# Fitting a nanobody to a VbhA antitoxin domain

The target is an antitoxin VbhA domain-containing protein from Sphingobium.

Target sequence: MPLSDWELWACAQQVIKQHGAKAPLHLASRIGELATAGDLDGVQTWKAIAERVDQLMDYRAGRPLSKQ

Starting nanobody, numbered sequentially along the chain: QVQLQESGGGLVQPGGSLRLSCAASGSVSSIINMGWYRQAPGKQREQVATIDGLGITNYADSVKGRFTISRDNAKNTVYLQMNSLKPEDTAVYYCNALVLTPSGYFYHSWGQGTQVTVSS

A model of the two together, with the target as the first chain:
């Protein structure tokens, strides 16, 4: 039932592949929908995915002084 | 939607080998991972082996060294090579795909199952 750590990372990569720079907006919308529906397990799962998306996007950005 | 079609099950003697195949069709680009699960009578379904889109594999301890999962990306097909089969491996084997749709919904797609029977 719960996603494994490996599956959570795979989902995070898929969200970035599907949504690119809009991934944070998609994640916020999806979490909001689940919270409104009272699906607490879904909220927990998608928050875990969102944490991993943040890490992957920070890693990809490389925190440059200027954009390439 | 993702559809899964299994093949390759059968009856085999202890120590024998079988190769299972699972072909995925439909929305295959949304598949997170694929794998094999099994269920023996009176037991809960258990994970046997999984493979993700990068080729990273995971195995249940009970099958390590005997079973090998592999993937043909061009055919969207995964295989389970089962060697050194034991009576304890007797079960219905199910192919599974974890799917994440662009709308943010995930689900498991399951095959119909294929019987593997290892008997002396």
């Amino acid at each position: 039932m719960p996603l494994s750590d490996w599956e959570l990372w795979a989902c995070a990569q898929q969200v970035i592949k599907q949504h690119g720079a809009k991934a944070p907006l998609h994640l916020a919308s999806r979490i909001g929908e689940l919270a409104t529906a009272g699906d607490l397990d879904g909220v927990q799962t998608w928050k875990a995915i969102a944490e991993r998306v943040d890490q992957l996007m920070d890693y990809r950005a490389g925190r440059p002084l200027s954009k390439q | 939607q993702v559809q899964l079609q299994e093949s390759g099950g059968g009856l085999v003697q202890p120590g024998g080998s079988l190769r299972l195949s699972c072909a995925a069709s439909g929305s295959v680009s949304s598949i997170i991972n694929m794998g094999w699960y099994r269920q023996a009578p009176g037991k809960q379904r258990e994970q046997v082996a999984t493979i993700d889109g990068l080729g990273i594999t995971n195995y249940a301890d009970s099958v390590k060294g005997r079973f090998t999962i592999s993937r043909d990306n061009a055919k969207n097909t995964v295989y389970l090579q089962m060697n050194s089969l034991k009576p304890e491996d007797t079960a219905v084997y199910y192919c599974n795909a974890l799917v994440l749709t662009p709308s943010g919904y995930f689900y498991h797609s399951w095959g119909q199952g294929t019987q593997v029977t290892v008997s002396s």

All structures and binding effects here are computed rather than measured, so they may be mistaken.

## The binder's CDR3 loop

Problem: Round 1 makes T101F+P102V+Y105R. Binder Pro102 rests on target Gln18 and forms a backbone hydrogen bond to His19, while binder Thr101 and Tyr105 graze target Gln18 and Arg30, respectively. What happens?

Solution: The predicted loss is large, with no reliable pose. Proline restricts the backbone, so removing it may loosen the loop, though any of the three replacements could contribute.

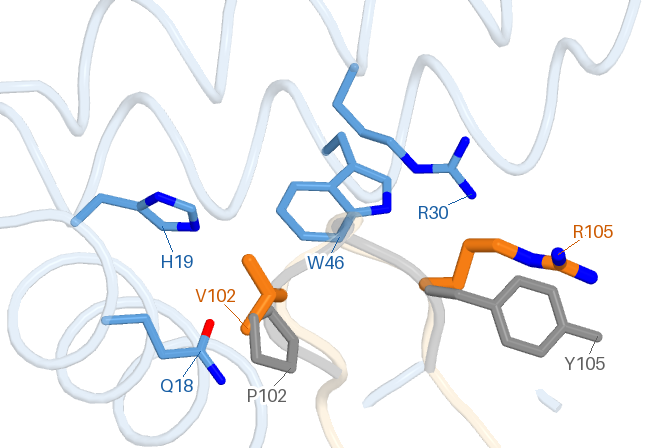
P102V and Y105R overlaid on the parent's pose near target Gln18, His19, Arg30 and Trp46, with old side chains gray, new ones orange and target residues blue. Each close-up shows one of several predicted models, with close polar atoms joined by dashes; some don't hold up in repeat predictions, and the text doesn't count them.

Problem: Binder Leu98 lies against target Glu7, Ser103 brushes target His26 and Arg30, and Tyr105 also skims that arginine. How does L98V+S103G+Y105R fare?

Solution: It is predicted to destabilize the complex greatly, leaving the pose uncertain. Shorter reach, a floppier loop or repulsion from target Arg30 could each be responsible.

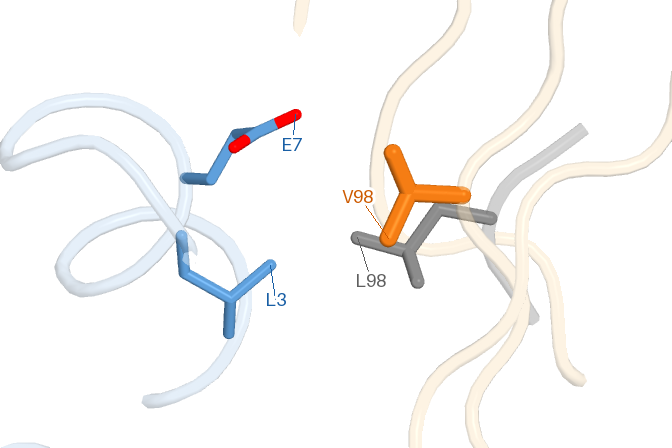
L98V beside target Leu3 and Glu7.

## CDR2 and its neighbouring loops

Problem: Binder Asn58, in CDR2, has no lasting contact with the target. Does N58D matter?

Solution: By the model, this variant is far less likely to bind and has no dependable pose. It adds a negative charge, but the contacts do not explain the result.

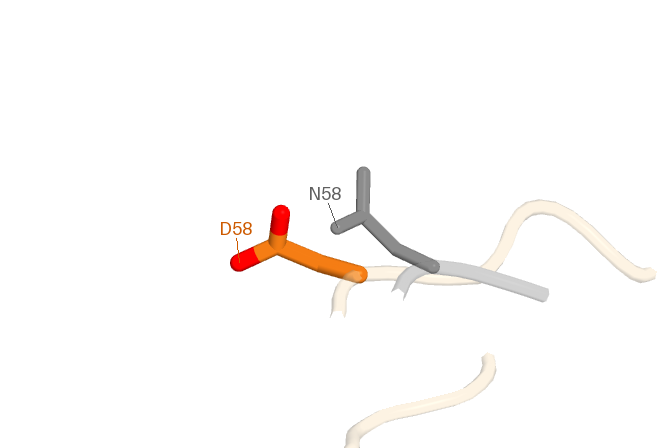
N58D, with no target residue close enough to draw.

Problem: Round 4 tries S29T+D52R+F106N. The backbone of binder Ser29, in CDR1, hydrogen-bonds to target Gln14, Asp52 meets target Trp6, and CDR3's Phe106 covers target Leu3 and Trp46. What follows?

Solution: A large predicted loss follows, and the binder's placement becomes unclear. One plausible cause is that polar asparagine suits the greasy Leu3 and Trp46 surface poorly.

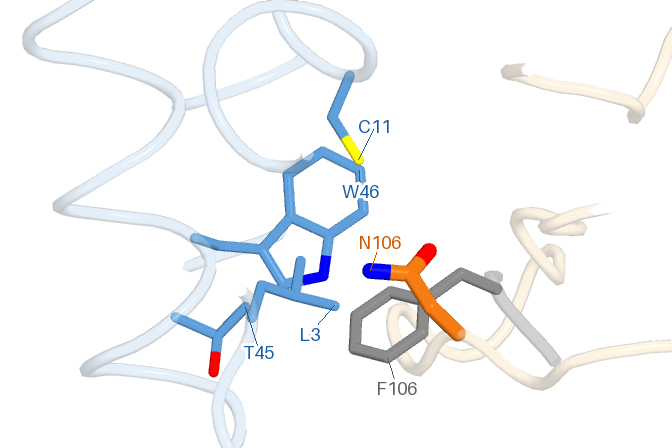
F106N among target Leu3, Cys11, Thr45 and Trp46.

Problem: Binder Leu100, in CDR3, nestles among target Cys11, Gln14 and Trp46, its backbone bonded to Gln18. What about S29V+D52N+L100F, which also alters the binder's other contacts with target Gln14 and Trp6?

Solution: Modelled binding becomes much less likely, with no convincing pose. Phenylalanine may be too bulky for the leucine's niche, although its effect is not isolated.

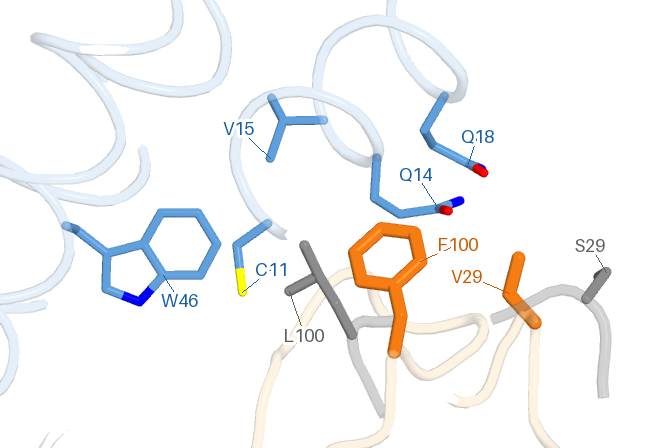
L100F and S29V with target Cys11, Gln14, Val15, Gln18 and Trp46.

Problem: Binder Ser29 bonds to target Gln14, while Leu54 and Thr101 only skim target Gln13 and Gln18. What does S29N+L54R+T101R do?

Solution: It is predicted to destabilize the complex. No trustworthy pose emerges, but two long, charged arginines may be hard to accommodate at the rim.

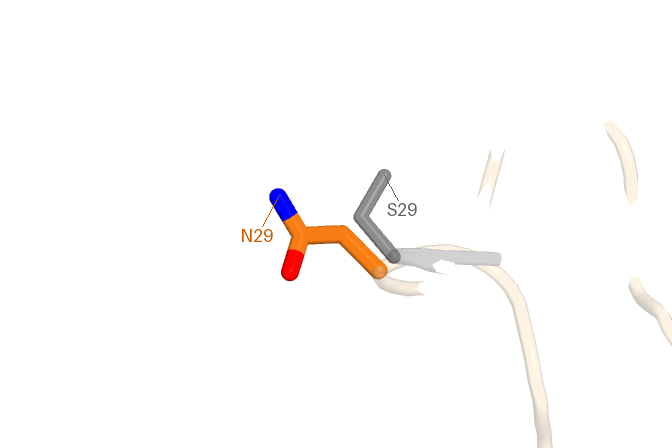
S29N, with no target residue within drawing range.

Problem: Round 7 is I51R+L54F+Y105W. Binder Ile51 has no regular target partner, and Leu54 and Tyr105 lightly touch target Gln13 and Arg30. How do bigger side chains fare?

Solution: The result is a predicted loss, with the pose unresolved. Position 51 usually faces a nanobody's core, so arginine might disturb the support for CDR2.

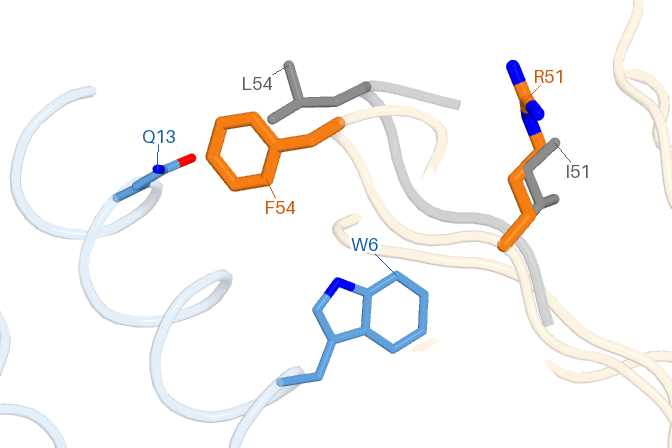
L54F and I51R overlaid on the parent's pose near target Trp6 and Gln13.

Problem: Binder Ile56 leans on target Trp6, Leu98 on target Glu7, and Pro102 engages target Gln18 and His19. What comes of I56T+L98K+P102R?

Solution: The model finds binding far less likely and cannot place the binder reliably. Lysine could in principle pair with Glu7, but lost packing or loop rigidity may outweigh any attraction.

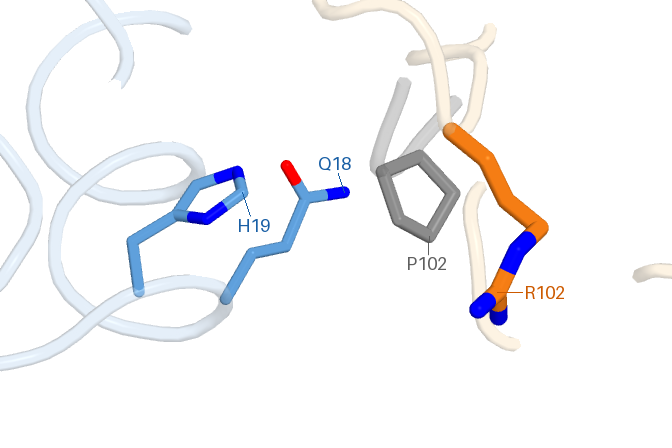
P102R overlaid on the parent's pose beside target Gln18 and His19.

Problem: What if I56D alone puts a charge where binder Ile56 meets target Trp6?

Solution: Predicted binding is essentially unchanged, so the starting design remains the parent. Asp56 makes no persistent contact, suggesting that the isoleucine's packing is dispensable.

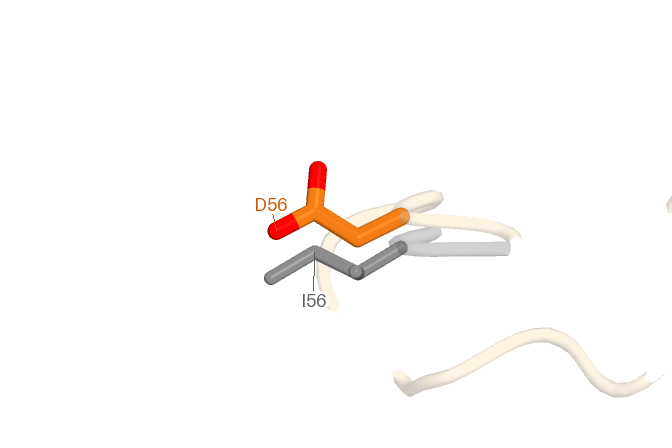
I56D, with the parent overlaid on the new pose and no target residue near enough to draw.

## CDR3 from the target's N-terminus to Arg30

Problem: Round 10 combines I56D+F106L, replacing the binder's isoleucine on target Trp6 and its phenylalanine on target Leu3 and Trp46. How does the pair do?

Solution: It brings a large predicted gain and becomes the parent. Asp56 again lacks a steady partner, while Leu106 keeps Leu3 and gives up Trp46. Since I56D alone is neutral, F106L appears decisive, at least alongside Asp56. A smaller hydrophobic side chain may let CDR3 settle more comfortably.

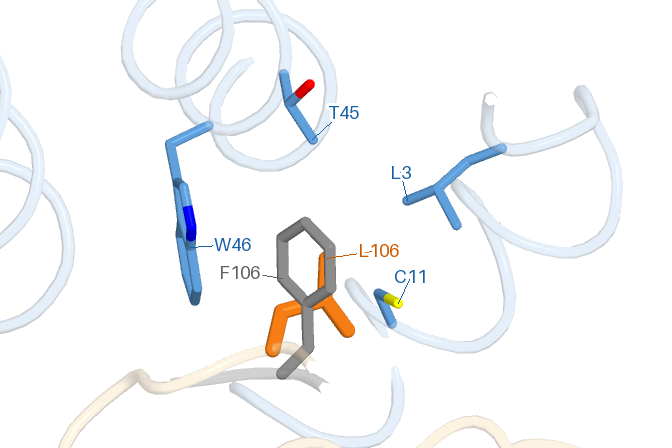
F106L among target Leu3, Cys11, Thr45 and Trp46.

Problem: Binder Asn96 makes no sustained target contact, and Gly104 hydrogen-bonds through its backbone to target Arg30. What does N96S+G104I do to the new parent?

Solution: The pair is predicted to destabilize the complex. Ile104 keeps the bond and adds packing against target Val15, His19, His26, Arg30 and Trp46, while Ser96 stays out of contact. However, binder His108 loses target Met1, hinting that the added contacts come at the price of a shifted loop.

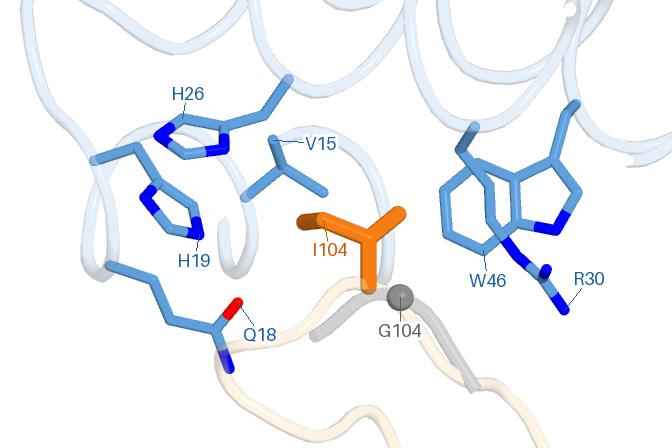
G104I with target Val15, Gln18, His19, His26, Arg30 and Trp46.

Problem: In the parent, binder His108 sits against target Met1. What is the effect of H108R?

Solution: This replacement is predicted to stabilize the complex and is carried forward. Arg108 retains Met1 and forms a salt bridge with target Glu7, and binder Thr50 now reaches target Trp6. Arginine's length and positive charge probably explain the gain, letting one side chain serve two partners.

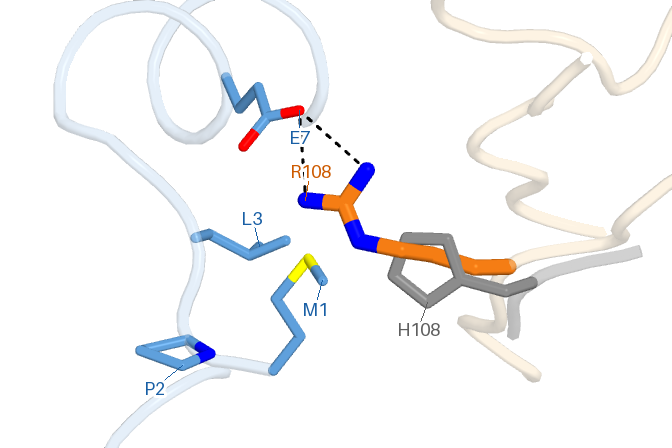
H108R beside target Met1, Pro2, Leu3 and Glu7.

## CDR1 and CDR3 along the target's first helix

Problem: Binder Ile32 covers target Ala10, Cys11 and Gln14, and Leu106 now touches target Leu3 and Cys11. How does I32A+L106E compare?

Solution: The predicted loss is severe, and no clear pose remains. Alanine probably leaves a gap against the helix, while glutamate brings charge to a nonpolar patch. Either could be costly.

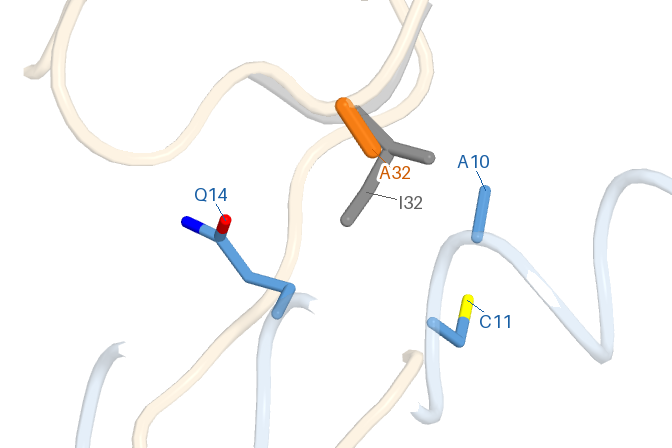
I32A overlaid on the parent's pose against target Ala10, Cys11 and Gln14.

Problem: Round 14 makes S30R+P102A+Y105W. Binder Ser30 grazes target Gln14, Pro102 holds target Gln18 and His19, and Tyr105 now rests on target Arg30. What results?

Solution: Binding is much less likely, by the model, and the pose is undetermined. Losing proline's stiffness is again a possible cause, though the two bulkier residues may share the blame.

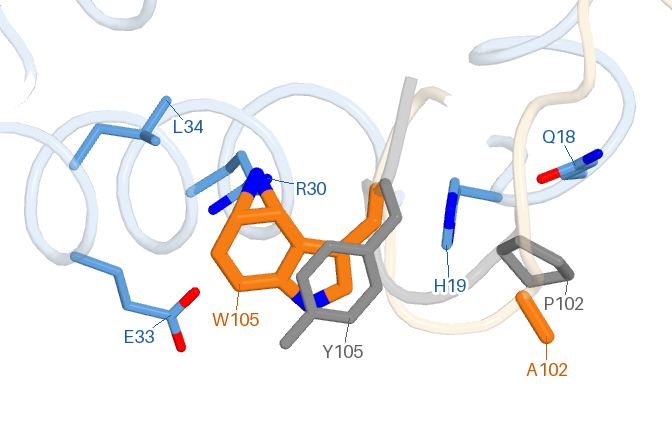
P102A and Y105W near target Gln18, His19, Arg30, Glu33 and Leu34.

Problem: Binder Asn33 touches target Trp6 and hydrogen-bonds to Glu7. Leu100 fills its niche by target Cys11, Gln14 and Trp46, and Gly104 bonds to target Arg30. What about N33Q+L100G+G104H?

Solution: The trio is predicted to destabilize the complex sharply, with no credible pose. Glycine removes the leucine side chain entirely, and histidine may crowd the turn at 104.

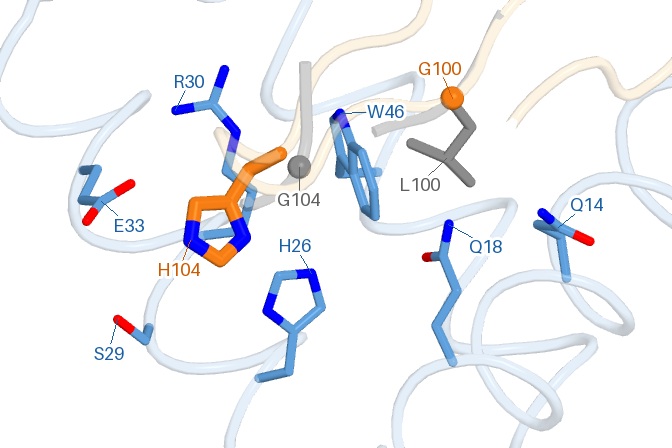
L100G and G104H overlaid on the parent's pose near target Gln14, Gln18, His26, Arg30 and Trp46.

Problem: L100I merely moves a branch of the binder side chain that touches target Cys11, Gln14 and Trp46. Does the model notice?

Solution: Yes, as a predicted loss. Ile100 keeps Gln14, Trp46 and the backbone bond to target Gln18, but loses Cys11. The site seems to favor leucine's shape as well as its hydrophobicity.

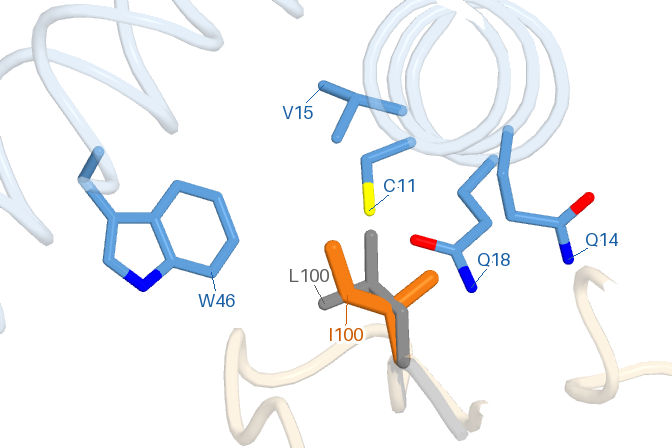
L100I among target Cys11, Gln14, Val15, Gln18 and Trp46.

## The patch around target Trp6

Problem: Binder Asn33 and Asp52 both lie against target Trp6, Asn58 just brushes it, and Asn33 also bonds to target Glu7. How does N33S+D52F+N58D fare?

Solution: The model rates it more likely to bind, and it becomes the parent. Phe52 spreads across target Trp6, Glu7 and Ala10, and Asp58 meets Trp6. Ser33 only grazes Glu7, and binder Thr50 lets go of Trp6.

Swapping an acid near Glu7 for a broad aromatic ring plausibly helps, but no replacement is isolated here. N58D alone gives a large predicted loss in round 3, so its effect seems to depend on its surroundings.

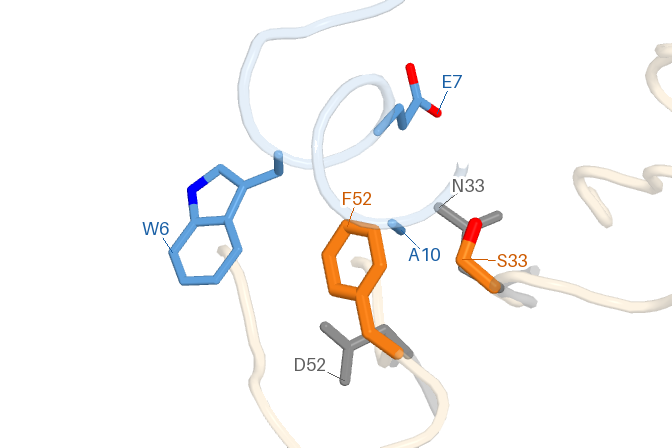
D52F and N33S beside target Trp6, Glu7 and Ala10.

Problem: Binder Ile32 contacts target Ala10, Cys11 and Gln14, Phe52 spans target Trp6, Glu7 and Ala10, and Pro102 meets target Gln18 and His19. What does I32L+F52R+P102N do?

Solution: It gives a predicted loss, so the parent stays. Asn102 keeps proline's contacts and adds a hydrogen bond to Gln18. Arg52 lies on Trp6 and bonds to its backbone, and binder Asp56 also bonds to Trp6, which binder Thr50 touches again. Yet Leu32 and Arg52 both miss Ala10, and Arg52 also loses Glu7. The new hydrogen bonds apparently cannot repay the lost packing or rigidity.

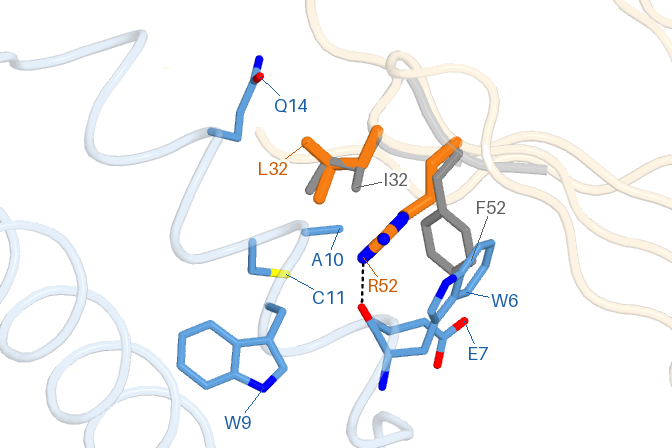
I32L and F52R with target Trp6, Glu7, Trp9, Ala10, Cys11 and Gln14.

## The whole interface

The best design comes from round 17 and carries N33S+D52F+I56D+N58D+F106L+H108R. By the model, it is far more likely to bind than the starting nanobody, and its interface is confidently placed.

Final sequence: QVQLQESGGGLVQPGGSLRLSCAASGSVSSIISMGWYRQAPGKQREQVATIFGLGDTDYADSVKGRFTISRDNAKNTVYLQMNSLKPEDTAVYYCNALVLTPSGYLYRSWGQGTQVTVSS

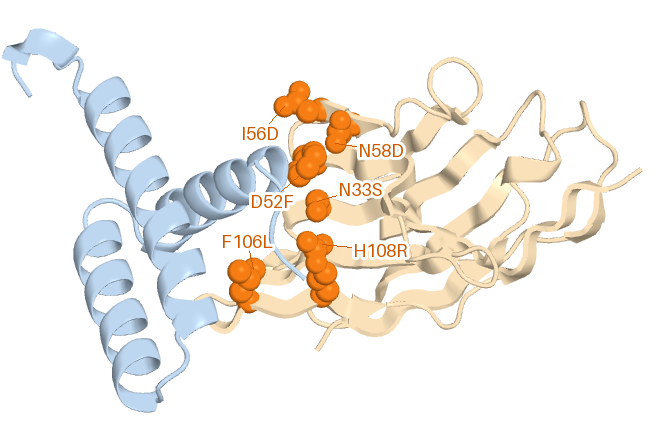
The final complex, with the target pale blue, the binder pale orange and side chains that differ from the start as orange spheres.

The predictions favor closely fitted hydrophobic side chains along the target's first helix: binder Ile32 on target Ala10, Cys11 and Gln14, Leu100 on target Gln14 and Trp46, and Leu106 on target Cys11. Around target Trp6, they favor binder Phe52 in combination with Ser33, Asp56 and Asp58, with both aspartates touching Trp6 in the final model.

At the target's N-terminus, they favor a long, positive side chain at binder position 108, reaching target Met1 and Glu7. Binder Leu98 adds packing on target Leu3 and Glu7, while framework Tyr37 and Trp110 touch Met1. In CDR3, they favor keeping Leu100, Pro102 and Gly104, whose backbone hydrogen bonds reach target Gln18, His19 and Arg30.

The predictions argue against isoleucine at binder position 100. Less certainly, because these replacements come in groups, they also disfavor reshaping Ile32 or Leu98, placing arginine at 52, removing Pro102, enlarging Gly104, replacing Tyr105 and making position 106 polar.